# Antibody Fv substitutions against a Thermoactinomycetaceae PIN family toxin

The target is the PIN family toxin of a toxin-antitoxin system from Thermoactinomycetaceae.

Target sequence: MYLSAVVFSPSIKEMIHFILKKPEMTVILTDYILEEVERNMETKWPHKMEKWRDLRMLLFDSEHEYADIDDLKRMDLSSAPIIRDPKDQPVVYFGLLTQPDILITGDKDFQDDHIKEALPVMKPAEFRIKYMG

Starting Fv, numbered sequentially along each chain: VH: DVQLQESGPSLVKPSQTLSLTCSVTGDSVSSNSWSWIRKFPGNRLEYMGYVNYEGGAKYNPSLKSRISITRDTSKNQYYLDLNSVTTEDTATYYCANYKFDYWGQGTLVTVSA VL: DIVLTQSPATLSVTPGNSVSLSCRASQSVGNSLHWYQQKSHESPRLLIKYSKILESGIPSRFSGSGSGTDFTLSINSVETEDFGMYFCQQQRHRPITFGGGTKLEIK

Here is the predicted structure of the unmutated complex.
Amino acid sequence: MYLSAVVFSPSIKEMIHFILKKPEMTVILTDYILEEVERNMETKWPHKMEKWRDLRMLLFDSEHEYADIDDLKRMDLSSAPIIRDPKDQPVVYFGLLTQPDILITGDKDFQDDHIKEALPVMKPAEFRIKYMG
Amino acid sequence: DVQLQESGPSLVKPSQTLSLTCSVTGDSVSSNSWSWIRKFPGNRLEYMGYVNYEGGAKYNPSLKSRISITRDTSKNQYYLDLNSVTTEDTATYYCANYKFDYWGQGTLVTVSA
Amino acid sequence: DIVLTQSPATLSVTPGNSVSLSCRASQSVGNSLHWYQQKSHESPRLLIKYSKILESGIPSRFSGSGSGTDFTLSINSVETEDFGMYFCQQQRHRPITFGGGTKLEIK
Repeated sequence: MYLSAVVFSPSIKEMIHFILKKPEMTVILTDYILEEVERNMETKWPHKMEKWRDLRMLLFDSEHEYADIDDLKRMDLSSAPIIRDPKDQPVVYFGLLTQPDILITGDKDFQDDHIKEALPVMKPAEFRIKYMG
Repeated sequence: DVQLQESGPSLVKPSQTLSLTCSVTGDSVSSNSWSWIRKFPGNRLEYMGYVNYEGGAKYNPSLKSRISITRDTSKNQYYLDLNSVTTEDTATYYCANYKFDYWGQGTLVTVSA
Repeated sequence: DIVLTQSPATLSVTPGNSVSLSCRASQSVGNSLHWYQQKSHESPRLLIKYSKILESGIPSRFSGSGSGTDFTLSINSVETEDFGMYFCQQQRHRPITFGGGTKLEIK
């Protein structure tokens, strides 16, 4: 059984390492998500930036699916759910575009019912219990 | 504006190594991941593999024992080596970026005795 | 490997008529299915990403639909410049694979 995941959390290093080692799992990457995670890391945990750069290199060393911001410009977004933080709205759009099996995030705004109805949101802790455990 | 151009021999004998060069202009070869794709007679396309930002490579498992993809950042080029070729390796070879939105013109390589 | 089966292998059409090209995946690829056009003596040209998203500069007579395993490329009112090969490609499962192609030719 194949599993595809979008990951939107700076605290998921162990989870990304796990996903990348499983041949039946695929990580979907976007430059926007990686830059947003990096920006949050620089603000909240600047002392961990070396470890973040190591993780980025691991992601680029792996075979992965990717999508970028240009893919969204031509998408019909009129029916997409609106998330409260506008910086997270492109993550919603990437989820709709790529249709992953799981969107892994600890962000509480993604737990709103209208978001969960449109996207297969899973908290990092739930992923650890279900797949890593 | 990114441009890719393949170069190399058009004829290779069976059992030899097919070696191709892709010259990249408009971008640094270290700033992207770069792929090789081939198109067989009869129009079947096969993804061969890529070299990433750090010079690491990943290959289609069907070619893993025979293929090497490398790069030279000082020349802004990346390369395909395919060992122990047979007539079944006759194809048009394309270089492309990993997203496949930039392609080279293609180069036909015939494997014939 | 994910096998992409395109049908028909050859499609003959009079310009002005509309056509649909099929691509079926051996396993679900979600929306991660892309379409390319290749004319004689040219490299492949990306037409559509993620089943439905037209690339910049691609005429609006091209459209795509489907998800999972069944995908369609549609061309409304085929023009003479549209004749050539059409390939689908999936990116969801390793390795990346292409369909066998549909040749669109003048009737």

All structures and binding effects here are computed predictions, not experimental findings.

## Variant 1: isoleucine in place of heavy Tyr53

The modeled complex suggests that isoleucine in place of heavy Tyr53 leaves binding about where it starts. In CDR-H2, the tyrosine rests against target Phe60, whereas the isoleucine makes no lasting contact. The aromatic pairing therefore seems to contribute little, and the starting design remains the current lead.

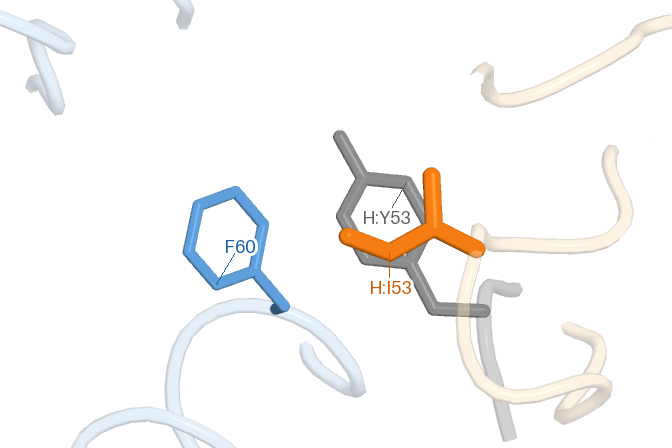
Isoleucine in place of heavy Tyr53 near target Phe60, with the old side chain gray, the new one orange and the target blue. The close-ups each come from a single predicted structure, whose polar contacts are dashed; a bond that most other predictions lack is treated as absent in the text.

## Variant 2: glutamine in place of heavy Asn52, arginine in place of light Gln91

With glutamine in place of heavy Asn52 and arginine in place of light Gln91, predicted affinity rises. The asparagine lies against target Phe60 and hydrogen-bonds to its backbone and to Asp61. The longer glutamine concentrates on Asp61, lying against it and bonding to its backbone, and heavy Glu54 now meets that residue too.

In CDR-L3, Gln91 contacts target Glu65, but the arginine only grazes it, so no salt bridge explains the gain. Neither substitution is tested alone, and both pass into the current lead.

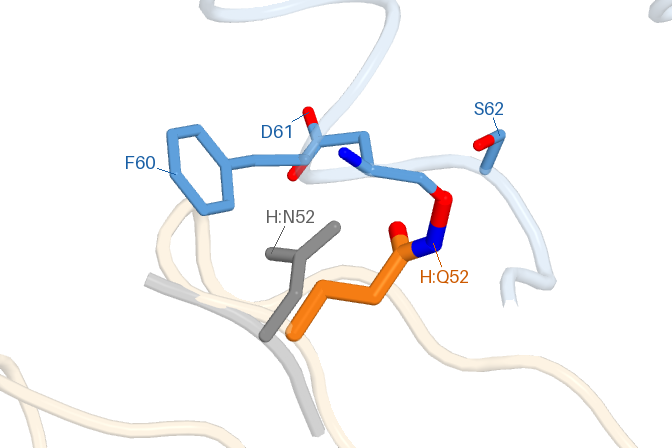
Glutamine in place of heavy Asn52, with target Phe60, Asp61 and Ser62.

## Variant 3: arginine in place of light His93

Summary for arginine in place of light His93: a neutral change in predicted binding. Both side chains lean on target Tyr2 from CDR-L3, and the added charge finds no acidic partner. The current lead keeps histidine.

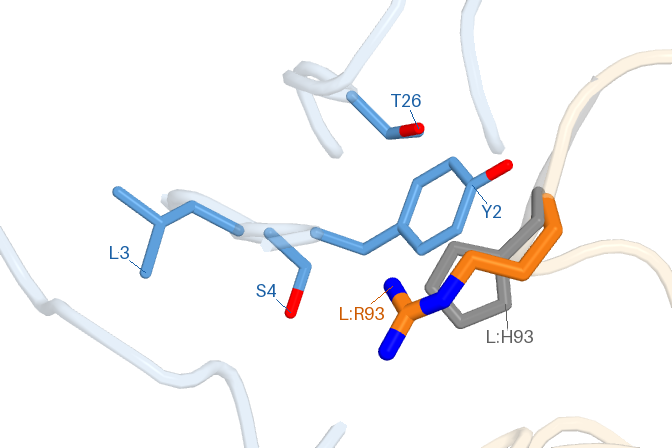
Arginine in place of light His93, with target Tyr2, Leu3, Ser4 and Thr26.

## Variant 4: lysine in place of heavy Tyr53

Lysine in place of heavy Tyr53 yields a binder predicted to match the current lead. The tyrosine by now only brushes target Phe60 and Asp61, while the lysine forms a salt bridge with target Asp31. Backbone hydrogen bonds appear nearby, but heavy Tyr50 loses its bond to target Ser62 and its packing against Glu63. These changes may cancel, and the lysine is not kept.

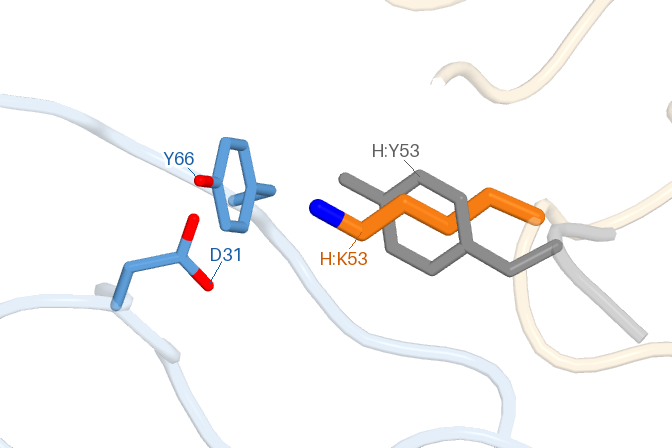
Lysine in place of heavy Tyr53, with target Asp31 and Tyr66 and the old binder laid onto the new pose.

## Variant 5: valine in place of light Arg92, tyrosine in place of light Arg94

Modeling suggests that valine in place of light Arg92, with tyrosine in place of light Arg94, greatly loosens binding. In the current lead, Arg92 forms a salt bridge with target Glu65, rests on Ser4 and hydrogen-bonds to the backbone at Thr26, Thr98 and Gln99. Arg94 lies along target Glu63 and His64.

The variant cannot be placed reliably on the target, so its contacts are unknown. Removing both positive charges beside these glutamates is a plausible cause, and the arginines stay.

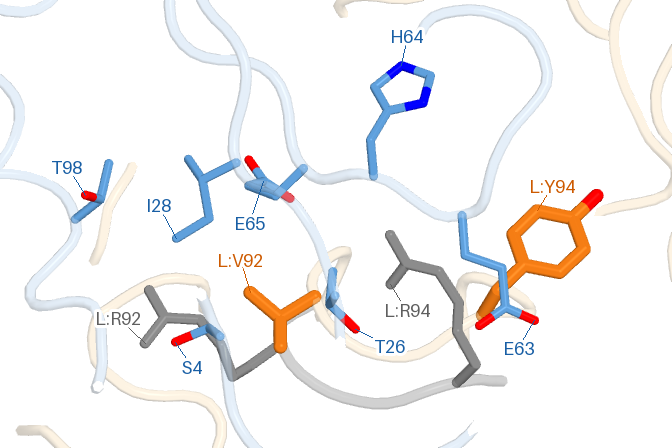
Valine in place of light Arg92 and tyrosine in place of light Arg94, with target Ser4, Thr26, Glu63, His64, Glu65 and Thr98.

## Variant 6: glycine in place of heavy Tyr53, aspartate in place of heavy Glu54

When the binder takes glycine in place of heavy Tyr53 and aspartate in place of heavy Glu54, its computed affinity falls. Glycine gives up the tyrosine's marginal contacts, and the shorter aspartate keeps target Met57 but no longer reaches Asp61. Reduced packing or a more flexible CDR-H2 could be responsible. Neither substitution is carried forward.

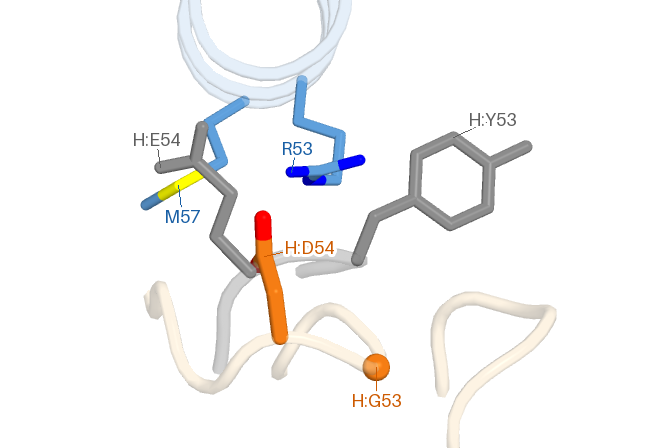
Glycine in place of heavy Tyr53 and aspartate in place of heavy Glu54, with target Arg53 and Met57 and the old binder laid onto the new pose.

## Variant 7: lysine in place of heavy Tyr53, leucine in place of light Ile53

Summary for lysine in place of heavy Tyr53 with leucine in place of light Ile53: no clear predicted change. This time the lysine finds no stable partner, which casts doubt on its earlier salt bridge. In CDR-L2, leucine retains the isoleucine's contacts with target Asp71, Arg74 and Met75 but loses Leu97, while light Glu55 gains a salt bridge with Arg74. The current lead stands.

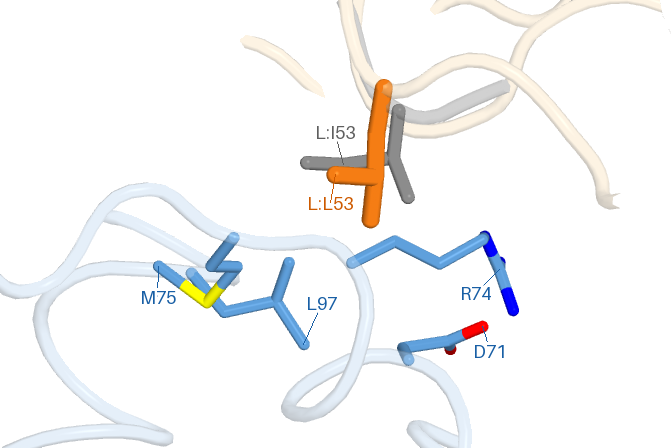
Leucine in place of light Ile53, with target Asp71, Arg74, Met75 and Leu97.

## Variant 8: glycine in place of heavy Tyr98, phenylalanine in place of light Leu54

Glycine in place of heavy Tyr98, together with phenylalanine in place of light Leu54, gives a looser binder in the prediction. The CDR-H3 tyrosine rests against target His64 and hydrogen-bonds to its backbone. Glycine does neither, and neighboring heavy Lys99 slips off target Tyr66.

Light position 54 bonds to target Arg74 through its main chain with either residue. The missing tyrosine is the more visible loss, although the phenylalanine may also carry a cost. Both substitutions are dropped.

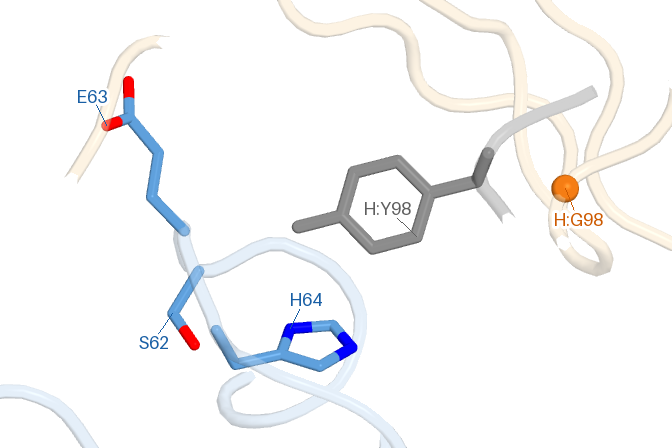
Glycine in place of heavy Tyr98, with target Ser62, Glu63 and His64.

## Variant 9: arginine in place of light Tyr50

The modeled complex indicates that arginine in place of light Tyr50 makes little difference to binding. The CDR-L2 tyrosine hydrogen-bonds to target Glu65 and nestles against it, Ala67, Leu97 and Thr98. Arginine turns that bond into a salt bridge and keeps Leu97 and Thr98, but loses Ala67. Either residue apparently offers enough nonpolar surface along with a donor for the glutamate. Tyrosine stays.

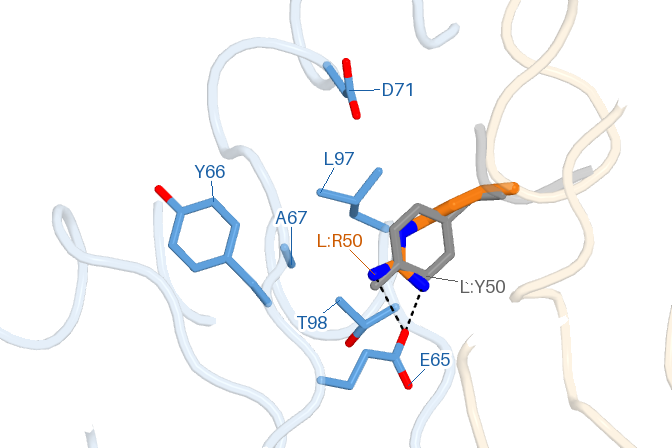
Arginine in place of light Tyr50, with target Glu65, Tyr66, Ala67, Asp71, Leu97 and Thr98.

## Variant 10: isoleucine in place of heavy Tyr53

The current lead receives isoleucine in place of heavy Tyr53, and its predicted affinity rises. Where tyrosine only skims target Phe60 and Asp61, isoleucine settles against Met57 and hydrogen-bonds to Asp61 through its own backbone.

The same substitution is neutral in variant 1, so the benefit appears to depend on heavy Gln52, light Arg91 or both. The adjacent glutamine may position the loop so that a compact hydrophobic side chain can meet the target helix. This variant becomes the current lead.

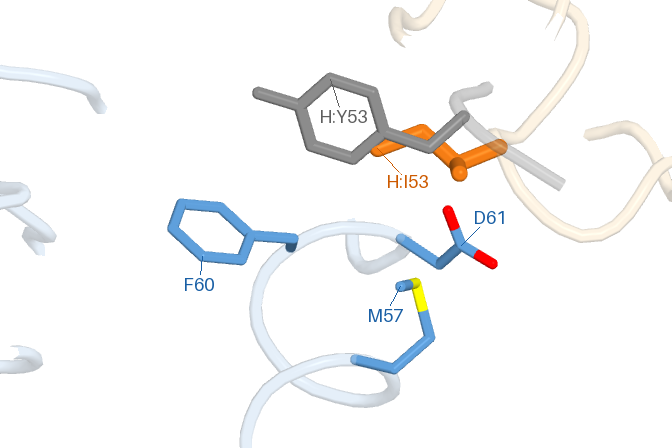
Isoleucine in place of heavy Tyr53, with target Met57, Phe60 and Asp61.

## Variant 11: leucine in place of light Ile53

Summary for leucine in place of light Ile53: predicted to be neutral. Isoleucine here contacts only target Met75, and leucine adds Asp71 and Arg74. Light Glu55 gains a salt bridge with Arg74, but light Lys49 also ends up near that positive charge, perhaps offsetting the benefit. Isoleucine is retained.

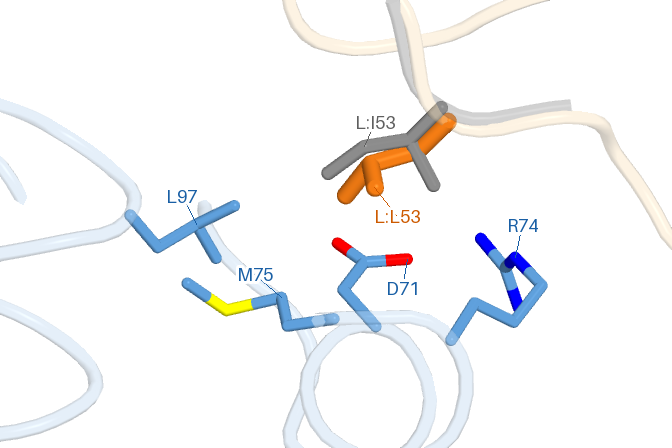
Leucine in place of light Ile53, with target Asp71, Arg74, Met75 and Leu97.

## Variant 12: methionine in place of light Ser56

Methionine in place of light Ser56 produces a binder computed to be on a par with the current lead. Both residues merely graze target Arg74 from the edge of CDR-L2, where extra hydrophobic length seems to find nothing to bury against. Serine stays.

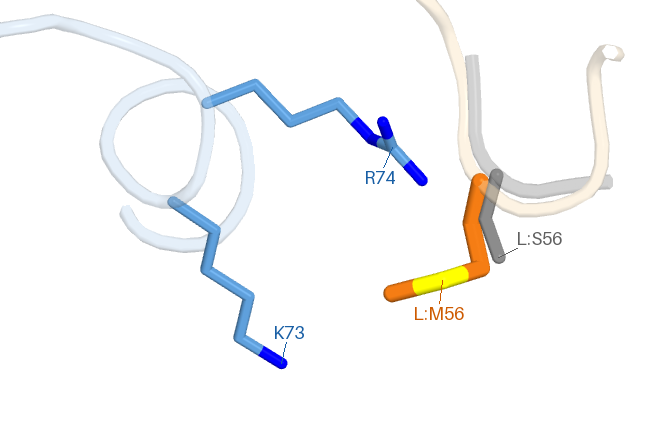
Methionine in place of light Ser56, with target Lys73 and Arg74.

## Variant 13: histidine in place of heavy Gln52, leucine in place of light Ile53

The model suggests that histidine in place of heavy Gln52, with leucine in place of light Ile53, loosens binding. Histidine rests on target Phe60 and abandons the glutamine's hold on Asp61. Heavy Ile53 and Glu54 also lose their backbone bonds to Asp61, and the isoleucine leaves Met57.

The leucine makes the same contacts as in variant 11, where it is neutral alone. That points to histidine as the likely cause and supports a role for glutamine in positioning CDR-H2. Neither substitution is kept.

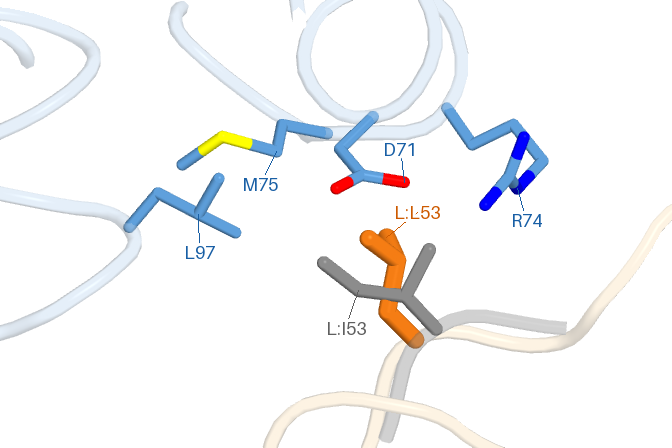
Leucine in place of light Ile53, with target Asp71, Arg74, Met75 and Leu97.

## Variant 14: phenylalanine in place of heavy Ile53 and of light Leu54

With phenylalanine in place of both heavy Ile53 and light Leu54, expected affinity falls. The heavy-chain ring keeps target Met57 and adds Phe60, but heavy positions 53 and 54 lose their backbone bonds to Asp61. The bulkier ring may hold the loop away from the helix.

Light Phe54 preserves the main-chain bond to target Arg74, yet it also appears in variant 8 and could contribute to both declines. The current lead is unchanged.

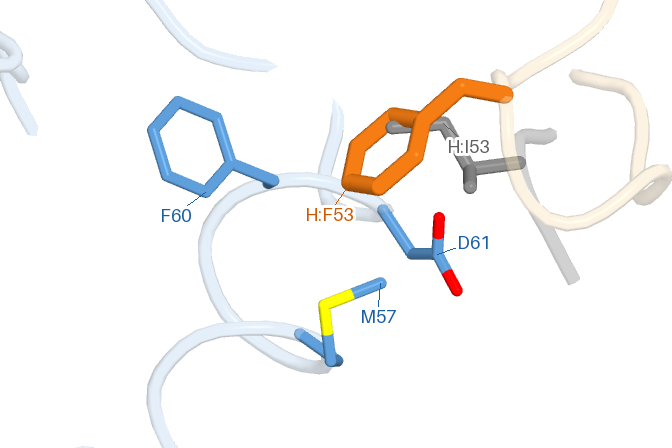
Phenylalanine in place of heavy Ile53, with target Met57, Phe60 and Asp61.

## Variant 15: leucine in place of heavy Ser33, lysine in place of light Arg94

Summary for leucine in place of heavy Ser33 with lysine in place of light Arg94: a predicted improvement. In CDR-H1, serine scarcely reaches target Phe60 and Asp61, whereas leucine sits against Phe60, which heavy Ile53 now contacts as well.

Lysine keeps the arginine's charge, its contact with target Glu63 and its bond to the Met25 backbone, while giving up Lys22 and Pro23. Better burial of Phe60 is a plausible explanation, but the substitutions are not tested separately. Both enter the current lead.

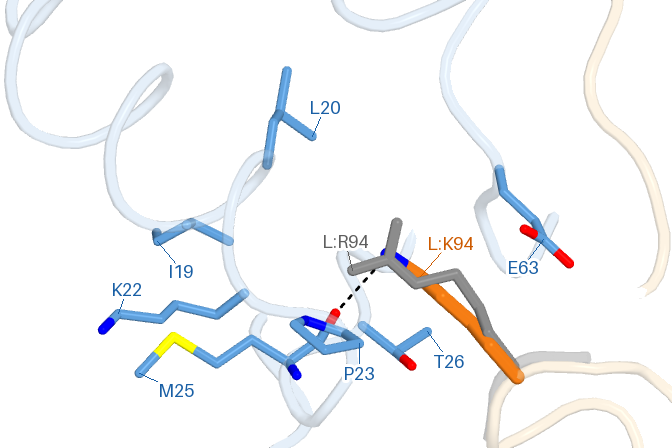
Lysine in place of light Arg94, with target Lys22, Pro23, Met25, Thr26 and Glu63.

## Variant 16: tyrosine in place of light Asn31, glutamate in place of light Tyr50

Tyrosine in place of light Asn31, combined with glutamate in place of light Tyr50, yields a much looser predicted binder. In the current lead, the CDR-L1 asparagine hydrogen-bonds to the backbone of target Leu97 and touches Gln99, while light Tyr50 bonds to target Glu65.

No dependable pose emerges for the variant, so any explanation is tentative. The new glutamate would probably repel Glu65, unlike the arginine tolerated there, and tyrosine may crowd the asparagine's site. Both are discarded.

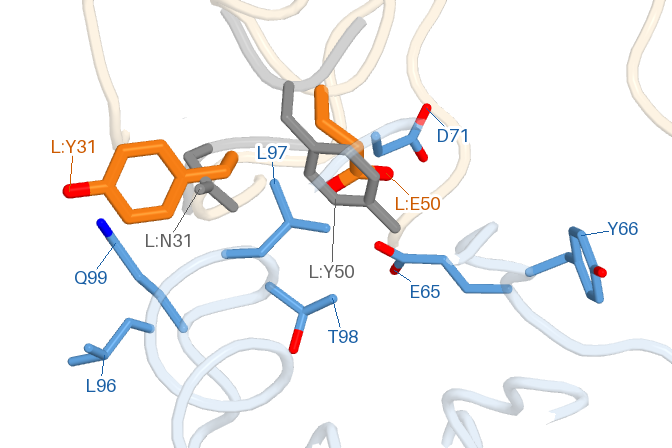
Tyrosine in place of light Asn31 and glutamate in place of light Tyr50, laid onto the earlier design's pose, with target Glu65, Asp71, Leu97, Thr98 and Gln99.

## Variant 17: tyrosine in place of light Lys94

The modeled complex suggests that tyrosine in place of light Lys94 sharply weakens binding. Tyrosine still lies against target Glu63, but it lacks the positive charge and loses the bond to the Met25 backbone. Heavy Tyr50 also loses its contact with Glu63 and its bonds to the target backbone at Asp61 and Glu63.

This site appears to need a flexible, basic side chain, and the same tyrosine may account for much of the decline in variant 5. Lysine stays.

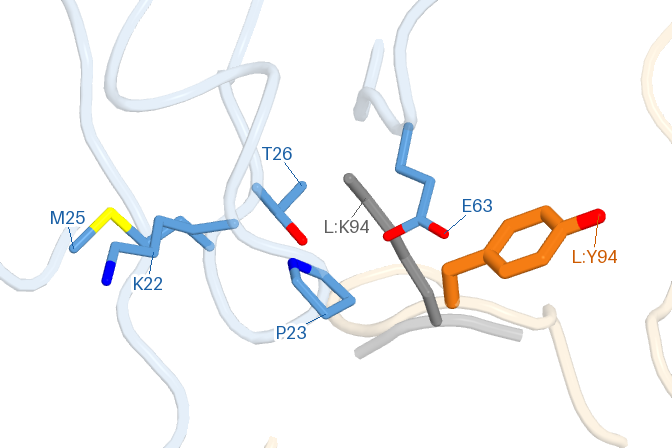
Tyrosine in place of light Lys94, with target Lys22, Pro23, Met25, Thr26 and Glu63.

## The final design

Variant 15 is the best design overall, with a confidently modeled interface and far better predicted binding than the start. It carries heavy Leu33, Gln52 and Ile53, and light Arg91 and Lys94.

Final sequence: VH: DVQLQESGPSLVKPSQTLSLTCSVTGDSVSSNLWSWIRKFPGNRLEYMGYVQIEGGAKYNPSLKSRISITRDTSKNQYYLDLNSVTTEDTATYYCANYKFDYWGQGTLVTVSA VL: DIVLTQSPATLSVTPGNSVSLSCRASQSVGNSLHWYQQKSHESPRLLIKYSKILESGIPSRFSGSGSGTDFTLSINSVETEDFGMYFCQQRRHKPITFGGGTKLEIK

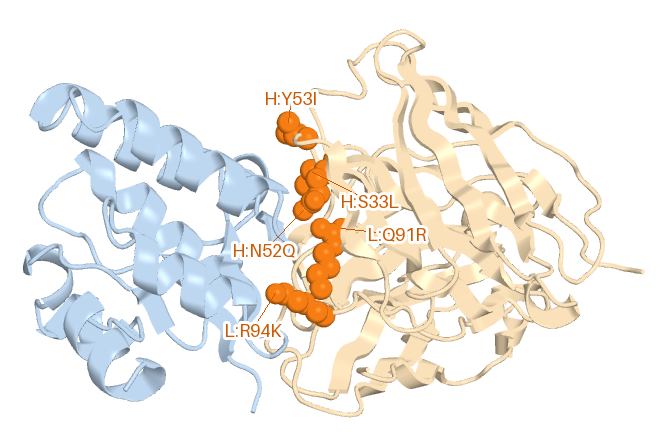
The whole final complex, with the target pale blue, the binder pale orange and side chains that differ from the start as orange spheres.

## What this target wants from a binder

On the target helix bearing Met57, Phe60 and Asp61, the predictions favor aliphatic packing combined with backbone hydrogen bonds. Heavy Leu33 and Ile53 supply the packing, while heavy Gln52 and the adjoining main chain hold Asp61. Heavy Tyr50 and Tyr98 continue the bonding along the target backbone through His64.

Around target Glu63 and Glu65, the predictions favor positive charges and hydrogen-bond donors. Light position 94 suits lysine or arginine, and light position 50 suits tyrosine or arginine. Light Arg92 and Asn31, which hold the target backbone from Leu97 to Gln99, look worth preserving, although neither is changed alone. Light positions 53, 56 and 93 tolerate the substitutions tried without predicted gain.

The clearest thing to avoid is tyrosine at light position 94. Combined substitutions also argue, less firmly, against an acid at light position 50, glycine at heavy position 53 or 98, phenylalanine at light position 54, and rings at heavy position 52 or 53 that cost the loop its bonds to target Asp61.